# Mutating a minibinder against TsaE

The binder covered a surface built largely from loops on TsaE, a tRNA threonylcarbamoyladenosine biosynthesis protein from the Patescibacteria group. A glycine-rich loop leading into a helix lay between a patch of aromatic side chains and a turn bearing charged residues. All structures and effects described here were computed, and none was measured experimentally.

Target sequence: MKYEVKNLEELRAVADSVLRSFIEMPQKSNATVVGLSGDLGAGKTAFTKCVASILGINEVVTSPTFVLEKGYAIPRGSLLGERFTKLIHIDAYRLESEKEMQALEWEALLLDEHNLIFIEWPEQVKGVLPKDIIMISFQYVDEGVRSVTVE

Starting binder, 92 residues: QEFDEEAYREIEREFRRLQRMASELENLSPEGRRLFRAGARFYSELRARYQRTRESGELSEGEREWFREDTLEPMEDILEQLRELLEREAAQ

Computed backbone of the complex, before any changes:
């Protein structure tokens, strides 16, 4: 699916659509991983903030570029609260190798089916990403317009 | 979500303060120094995007909304992370 979005409200509508698609997905034995690719300023962090807001997360969501990973509790009464207990936001921008994912205990994160993981700059760690990763690509199209491709 | 020169000046003032703090901190560990440099580099990349957008001289209504979310707020977020790093290092 390819969307052209002209503002943050339209970006939020895309995020809502993606999250609602998870309601119909078969239950998995491992984490659900969403990769967010695109240049600086293309909308990746803004998308993650929309996701957190839709999930009812009241904490301030910031990109964990420096600390690599930040987790947020998903309220049980929220849209996906019966399926997921944590939203985990990872930013791989500063990683130089896939081996650095070990410092995050990446394998343990993947084994928990109640983890919903959003990872920015997934191309930096391509060799350790799960085969069933959902890829979302962000591209600058025009002034004020972004393209969001959900694969 | 307008281009906010005063907010930008406050952000830059804080960055300069953190750079001074990092240079004056006698017990900044080698790992702490490495992390500070990495954060400062990422901050500089965001600042370059901010300046390029500003120099274009044009901010459409839609671009104003994206601009704060994609540039200014991430710059603020990195500074908060750098501040926390330096405070932890100073407390050791």
């Amino acid at each position: 699916m390819k969307y052209e979005v002209k503002n943050l409200e339209e970006l939020r509508a895309v995020a809502d659509s993606v999250l609602r698609s998870f309601i119909e997905m078969p239950q998995k034995s491992n984490a659900t991983v969403v990769g967010l690719s695109g240049d600086l300023g293309a909308g990746k962090t803004a998308f993650t903030k929309c996701v957190a807001s839709i999930l009812g997360i009241n904490e301030v969501v910031t990109s964990p570029t420096f600390v690599l990973e930040k987790g947020y509790a998903i309220p049980r009464g929220s849209l996906l609260g019966e399926r997921f207990t944590k939203l985990i936001h990872i930013d791989a921008y500063r990683l130089e190798s896939e081996k650095e994912m070990q410092a995050l205990e990446w394998e343990a994160l993947l084994l928990d089916e109640h983890n919903l993981i959003f990872i920015e700059w997934p191309e930096q760690v391509k060799g350790v990403l799960p085969k069933d990763i959902i890829m979302i690509s962000f591209q600058y199209v025009d002034e004020g317009v972004r393209s969001v491709t959900v694969e | 979500q307008e281009f906010d020169e005063e907010a930008y000046r406050e952000i830059e003032r804080e960055f300069r303060r953190l750079q001074r703090m990092a240079s004056e901190l006698e017990n900044l560990s080698p790992e702490g120094r490495r992390l500070f440099r990495a954060g400062a580099r990422f901050y500089s990349e965001l600042r370059a995007r901010y300046q390029r957008t500003r120099e274009s001289g044009e901010l459409s209504e839609g671009e104003r909304e994206w601009f704060r979310e994609d540039t200014l707020e991430p710059m603020e977020d990195i500074l908060e992370q750098l501040r926390e790093l330096l405070e932890r290092e100073a407390a050791q």

The binder faced this surface with its second and third helices and the loop between them. Each trial mutated the template, meaning the best binder design up to that point.

## Trial 1: tryptophan 66 to isoleucine, glutamine 81 to glutamate

These two helix 3 mutations increased predicted affinity, and the variant became the template. Ile66 kept tryptophan's packing against target Asn7, Leu8, Leu11 and Arg146 but gave up Val5, Gly43 and Gly144. Glu81 held target Phe66 as glutamine had.

Binder Asp70 gained hydrogen bonds to the backbone of target Lys44 and Thr45, as did binder Asp77 to that of Ser63. A smaller residue at 66 may have let the helix settle better, though neither mutation was tested alone.

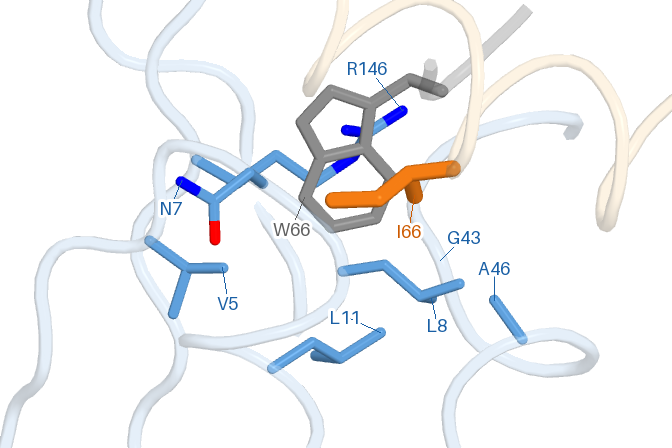
Tryptophan 66 to isoleucine near target Asn7, Leu8, Leu11 and Arg146, with the old side chain gray, the new one orange and target residues blue. Here and below, any dashes link polar atoms that lie close in one sampled model; the text counts only contacts that most of the models share.

## Trial 2: arginine 41 to leucine, glutamate 73 to tyrosine

Predicted affinity decreased with this pair, which was dropped. Glu73 in helix 3 had formed a salt bridge with target Lys49, whereas tyrosine only grazed it. Position 41 in helix 2 had no stable contact in either form, so the lost charge pairing was the likelier cause.

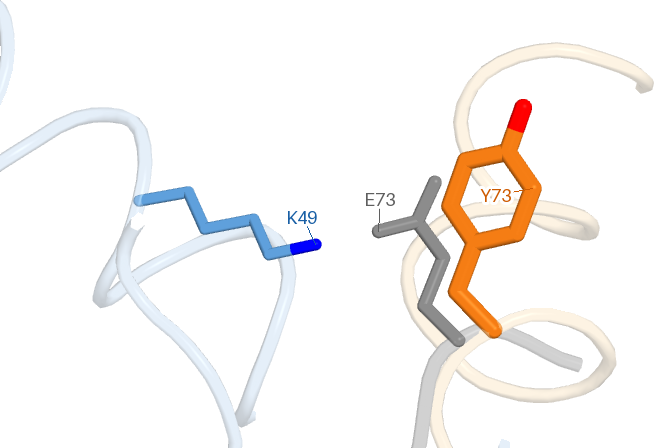
Glutamate 73 to tyrosine beside target Lys49.

## Trial 3: proline 74 to histidine

Histidine left predicted affinity about the same, and the template stood. Proline, in helix 3, had only brushed target Thr45 and Ser63, while histidine hydrogen-bonded to Ser63 and Thr65. The new bonds may merely have repaid the cost of stripping water from these polar groups.

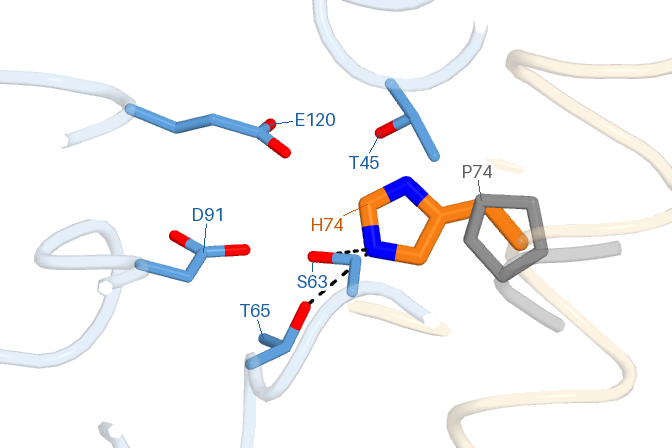
Proline 74 to histidine near target Thr45, Ser63 and Thr65.

## Trial 4: arginine 41 to methionine, isoleucine 66 to leucine

The combination decreased predicted affinity sharply and was discarded. Ile66 had rested against target Asn7, Leu8, Leu11 and Arg146, while binder Arg41 had no lasting partner. The variant could not be placed reliably on the target, leaving no new contacts to examine. Leucine's different branching may have fitted poorly, but methionine could also have contributed.

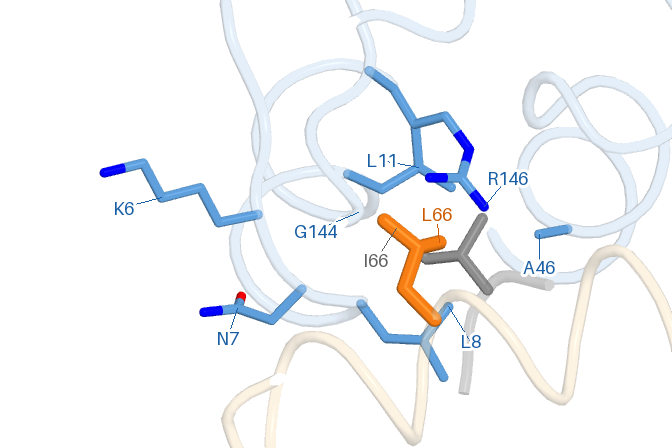
Isoleucine 66 to leucine among target Asn7, Leu8, Leu11 and Arg146.

## Trial 5: glutamate 45 to proline, leucine 85 to glutamine

A decrease in predicted affinity followed, and neither mutation was kept. Glu45 in helix 2 had hydrogen-bonded to target Tyr93; proline lay against Leu40 instead. In helix 3, Gln85 lost leucine's faint contact with target Phe66. Proline lacks both a polar side chain and the amide hydrogen a helix relies on, which may explain the loss and the accompanying shifts, such as binder Phe42 leaving target Thr65.

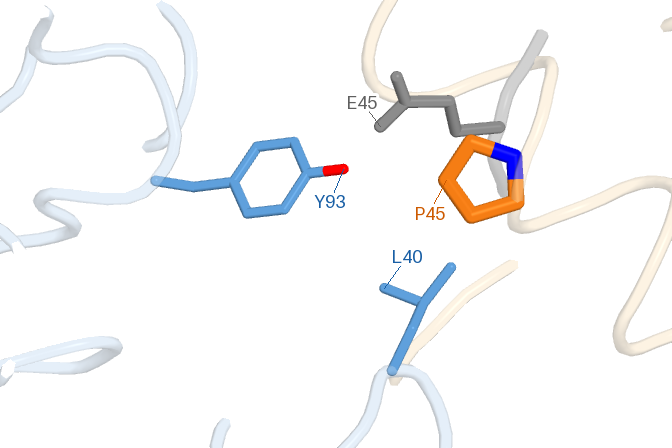
Glutamate 45 to proline with target Leu40 and Tyr93.

## Trial 6: glutamate 63 to tyrosine, aspartate 70 to glutamate

Predicted affinity decreased greatly, so the template was retained. No dependable bound arrangement emerged. In the template's helix 3, Glu63 formed a salt bridge with target Arg146, and Asp70 hydrogen-bonded to the target backbone from Gly43 to Ala46.

Glycine-rich loops of this kind often cradle an anion with their backbone amides, and glutamate may have been too long for that cradle. Tyrosine also removed the charge facing Arg146, so either mutation could have been responsible.

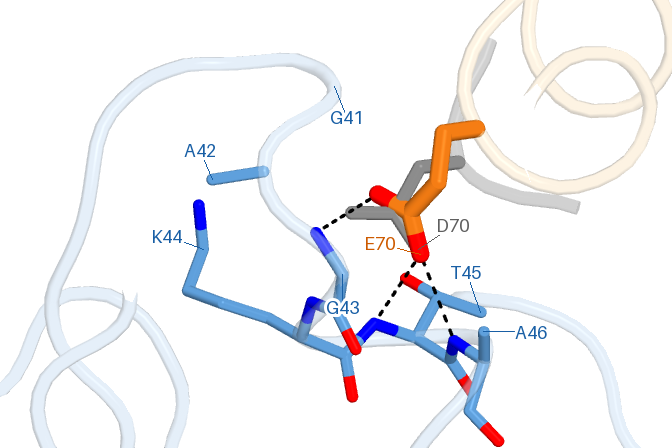
Aspartate 70 to glutamate beside target residues Gly41 through Ala46.

## Trial 7: leucine 35 to isoleucine, phenylalanine 67 to alanine

This variant had decreased predicted affinity and was set aside. Leu35 in helix 2 had leaned on target Phe66, a contact isoleucine did not maintain. Phe67 in helix 3 had skimmed target Gly41, Tyr140 and Arg146, while alanine skimmed only Arg146. Thinner packing at either position was a plausible cause.

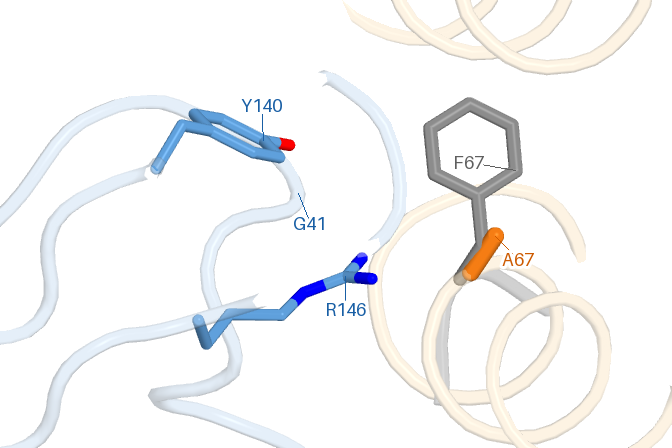
Phenylalanine 67 to alanine near target Gly41, Tyr140 and Arg146.

## Trial 8: glutamate 69 to aspartate

Shortening this helix 3 side chain produced a large increase in predicted affinity, and Asp69 entered the template. It preserved the salt bridge to target Lys49 and the contact with Ala46, and now also packed against that lysine.

In helix 2, binder Ala38 met target Phe66, and the backbone of binder Phe42 hydrogen-bonded to target Tyr93, although binder Asp77 and Glu81 lost hydrogen bonds. The shorter acid may have kept its charge pairing at closer range and reseated both helices.

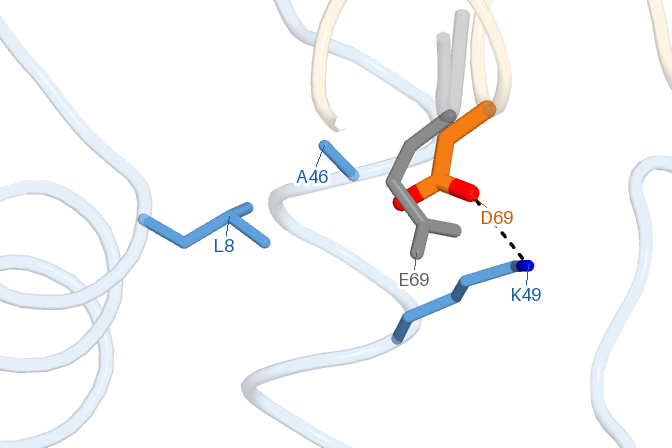
Glutamate 69 to aspartate with target Leu8, Ala46 and Lys49.

## Trial 9: alanine 38 to isoleucine

Predicted affinity was essentially unchanged, and alanine stayed. The larger helix 2 residue reached beyond target Phe66 to Tyr93 and Arg94, and binder Arg34 gained a salt bridge with target Glu96. Binder Leu35, however, lost its contact with Arg94, so the extra bulk may have mostly redistributed packing.

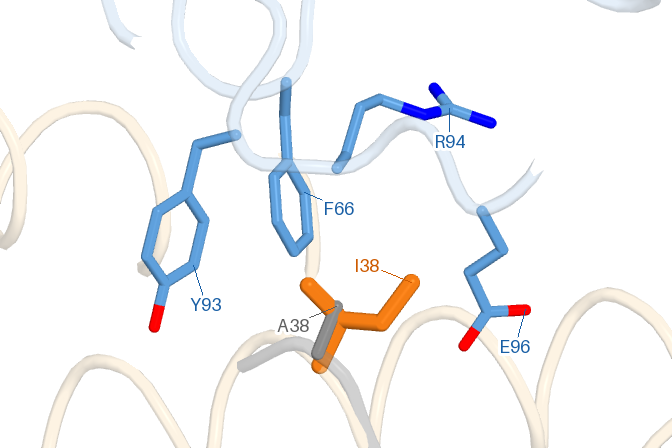
Alanine 38 to isoleucine among target Phe66, Tyr93, Arg94 and Glu96.

## Trial 10: glutamate 55 to arginine, glycine 62 to threonine

Together these mutations increased predicted affinity, and both were carried forward. Gly62 in helix 3 had scarcely reached target Asn7 and Leu8; threonine packed against them and Gly144. In the binder's loop, Ser60 gained hydrogen bonds to target Glu143.

Threonine plausibly filled a gap. Position 55 in helix 2 made no stable contact before or after, but its charge reversal could not be ruled out as a contributor.

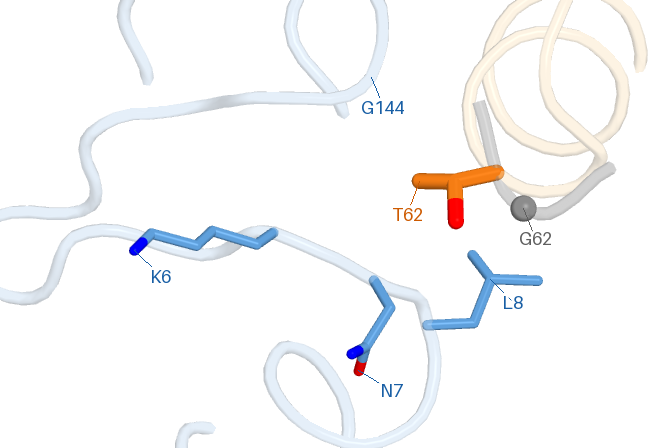
Glycine 62 to threonine near target Lys6, Asn7, Leu8 and Gly144.

## Trial 11: leucine 35 to glutamine, threonine 53 to alanine

A steep decrease in predicted affinity ruled out this helix 2 pair. Leu35 had been packed against target Phe66 and Arg94, whereas binder Thr53 had no consistent partner. The variant's position on the target was uncertain, but a polar amide probably replaced leucine poorly beside an aromatic ring.

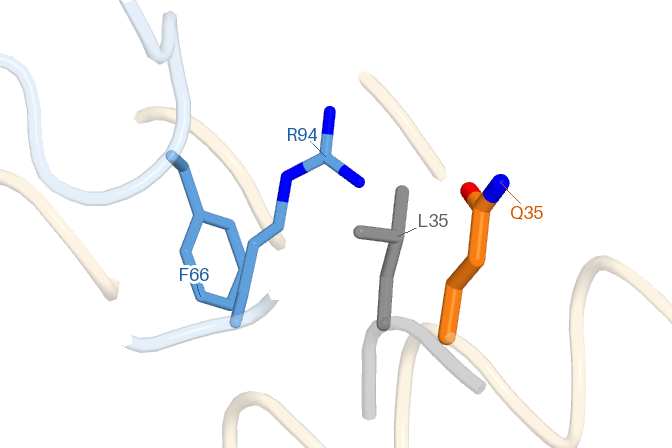
Leucine 35 to glutamine, overlaid on the template's pose, with target Phe66 and Arg94.

## Trial 12: leucine 35 to glutamine, arginine 41 to lysine

Predicted affinity again decreased sharply, leaving the template in place. No reliable complex was obtained. Binder Arg41 had only grazed target Tyr93, and lysine conserved its charge. The repeated result with a different accompanying mutation strengthened the suspicion against Gln35 without isolating it.

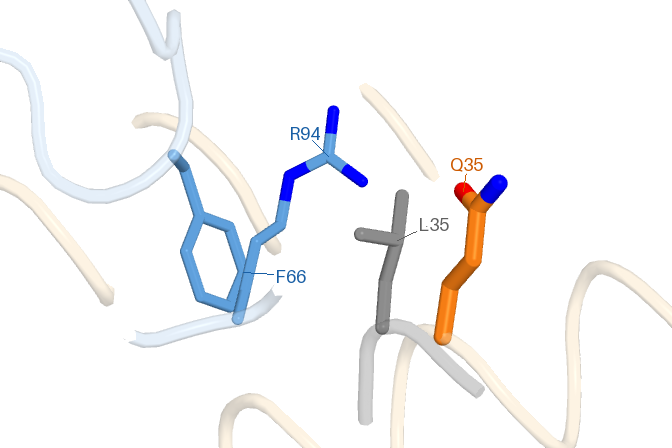
Leucine 35 to glutamine beside target Phe66 and Arg94, superimposed on the template's pose.

## Trial 13: leucine 35 to histidine, arginine 37 to tryptophan

These mutations greatly decreased predicted affinity and were not retained. They removed both the leucine that met target Phe66 and Arg94 and the helix 2 arginine that paired with target Glu96. With no trustworthy binding mode, lost packing, lost charge and added bulk all remained possible explanations.

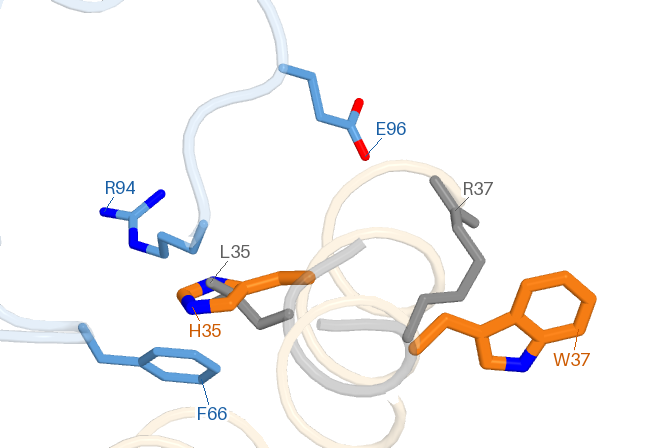
Leucine 35 to histidine and arginine 37 to tryptophan, overlaid on the template's pose, with target Phe66, Arg94 and Glu96.

## Trial 14: glutamate 63 to aspartate, threonine 71 to alanine

There was no appreciable change in predicted affinity, and the template stood. Asp63 reproduced glutamate's salt bridge to target Arg146 and its hydrogen bond to the Gly144 backbone, while remaining near the like-charged Glu143. Ala71 in helix 3 touched target Leu40 as threonine had. The smaller residues apparently did much the same work.

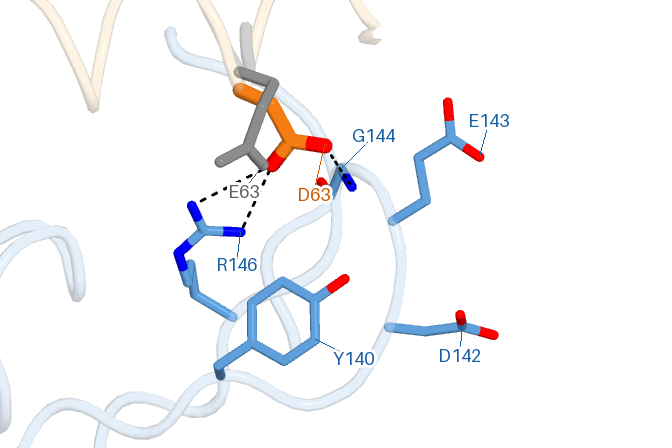
Glutamate 63 to aspartate near target Glu143, Gly144 and Arg146.

## Trial 15: phenylalanine 42 to tyrosine

Adding this hydroxyl caused a large decrease in predicted affinity, so phenylalanine stayed. From helix 2, Phe42 had nestled against target Leu40, Thr65 and Tyr93. Tyrosine gained a hydrogen bond to target Asp91 but lost the Thr65 contact and the backbone hydrogen bond to Tyr93.

Binder Leu35, Arg37 and Ala38 also parted from target Arg94, Glu96 and Phe66, respectively. Accommodating the hydroxyl probably displaced this stretch of helix, at a cost the new bond could not repay.

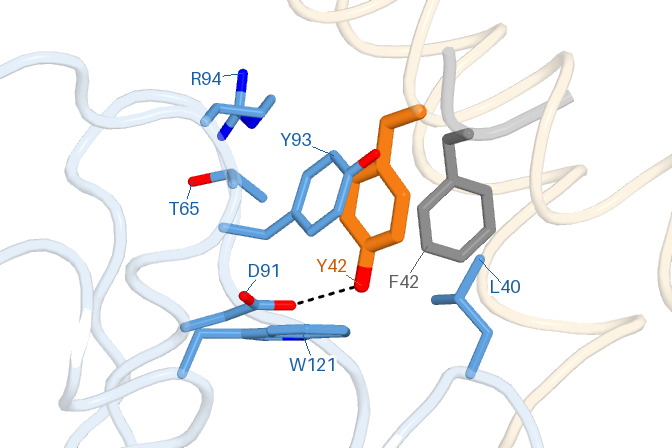
Phenylalanine 42 to tyrosine among target Leu40, Thr65, Asp91 and Tyr93.

## Trial 16: glutamate 63 to aspartate, isoleucine 78 to leucine

Predicted affinity decreased steeply, and the pair was rejected. Asp63 again kept glutamate's contacts. Ile78 in helix 3 had spanned target Thr65 and Phe66, but leucine reached only Phe66, and binder Leu35 and Ala38 lost their hold on that ring. Since Asp63 had been tolerated in trial 14, the altered branching at 78 was the likelier cause.

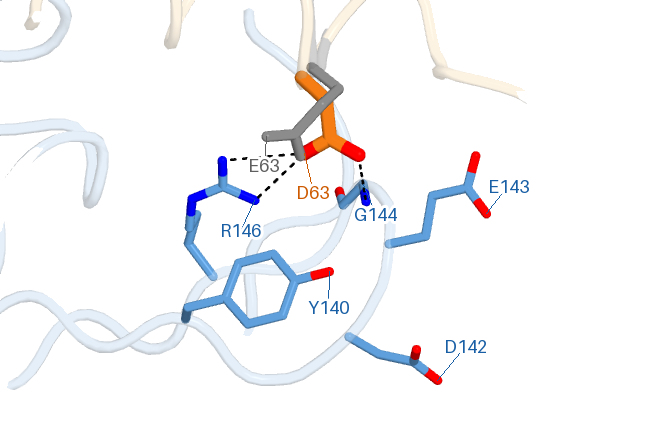
Glutamate 63 to aspartate with target Tyr140, Asp142, Glu143, Gly144 and Arg146.

## The resulting design

The best design came from trial 10, with predicted affinity greatly increased over the start. It carried glutamate 55 to arginine, glycine 62 to threonine, tryptophan 66 to isoleucine, glutamate 69 to aspartate and glutamine 81 to glutamate.

Final sequence: QEFDEEAYREIEREFRRLQRMASELENLSPEGRRLFRAGARFYSELRARYQRTRRSGELSETEREIFRDDTLEPMEDILEELRELLEREAAQ

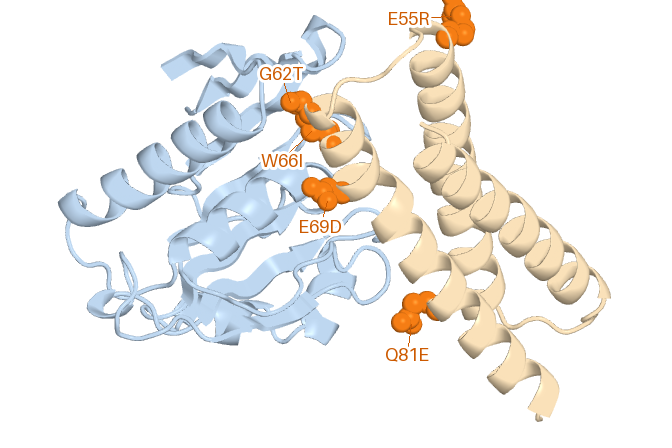
The whole final complex, with the target pale blue, the binder pale orange and side chains that differ from the start as orange spheres.

## What this target wants from a binder

The predictions favored acids along binder helix 3: Asp70 against the backbone of the glycine-rich loop, Asp69 and Glu73 at target Lys49, and either acid at 63 facing target Arg146. Aspartate at 69 was the only gain traced to a single mutation. Near target Asn7 and Leu8, the favored designs carried the compact, branched Thr62 and Ile66.

Around target Thr65, Phe66 and Tyr93, the predictions favored closely fitting hydrophobic residues, namely binder Leu35, Phe42 and Ile78, flanked by a salt bridge from binder Arg37 to target Glu96.

The clearest thing to avoid was tyrosine at 42. Paired mutations also argued, less directly, against polar residues at 35, proline at 45, a longer acid at 70, loss of charge at 63 or 73, and swaps between leucine and isoleucine at 35, 66 or 78. Extra contacts from positions 38 and 74 brought no predicted benefit, suggesting that fit mattered more than added contact.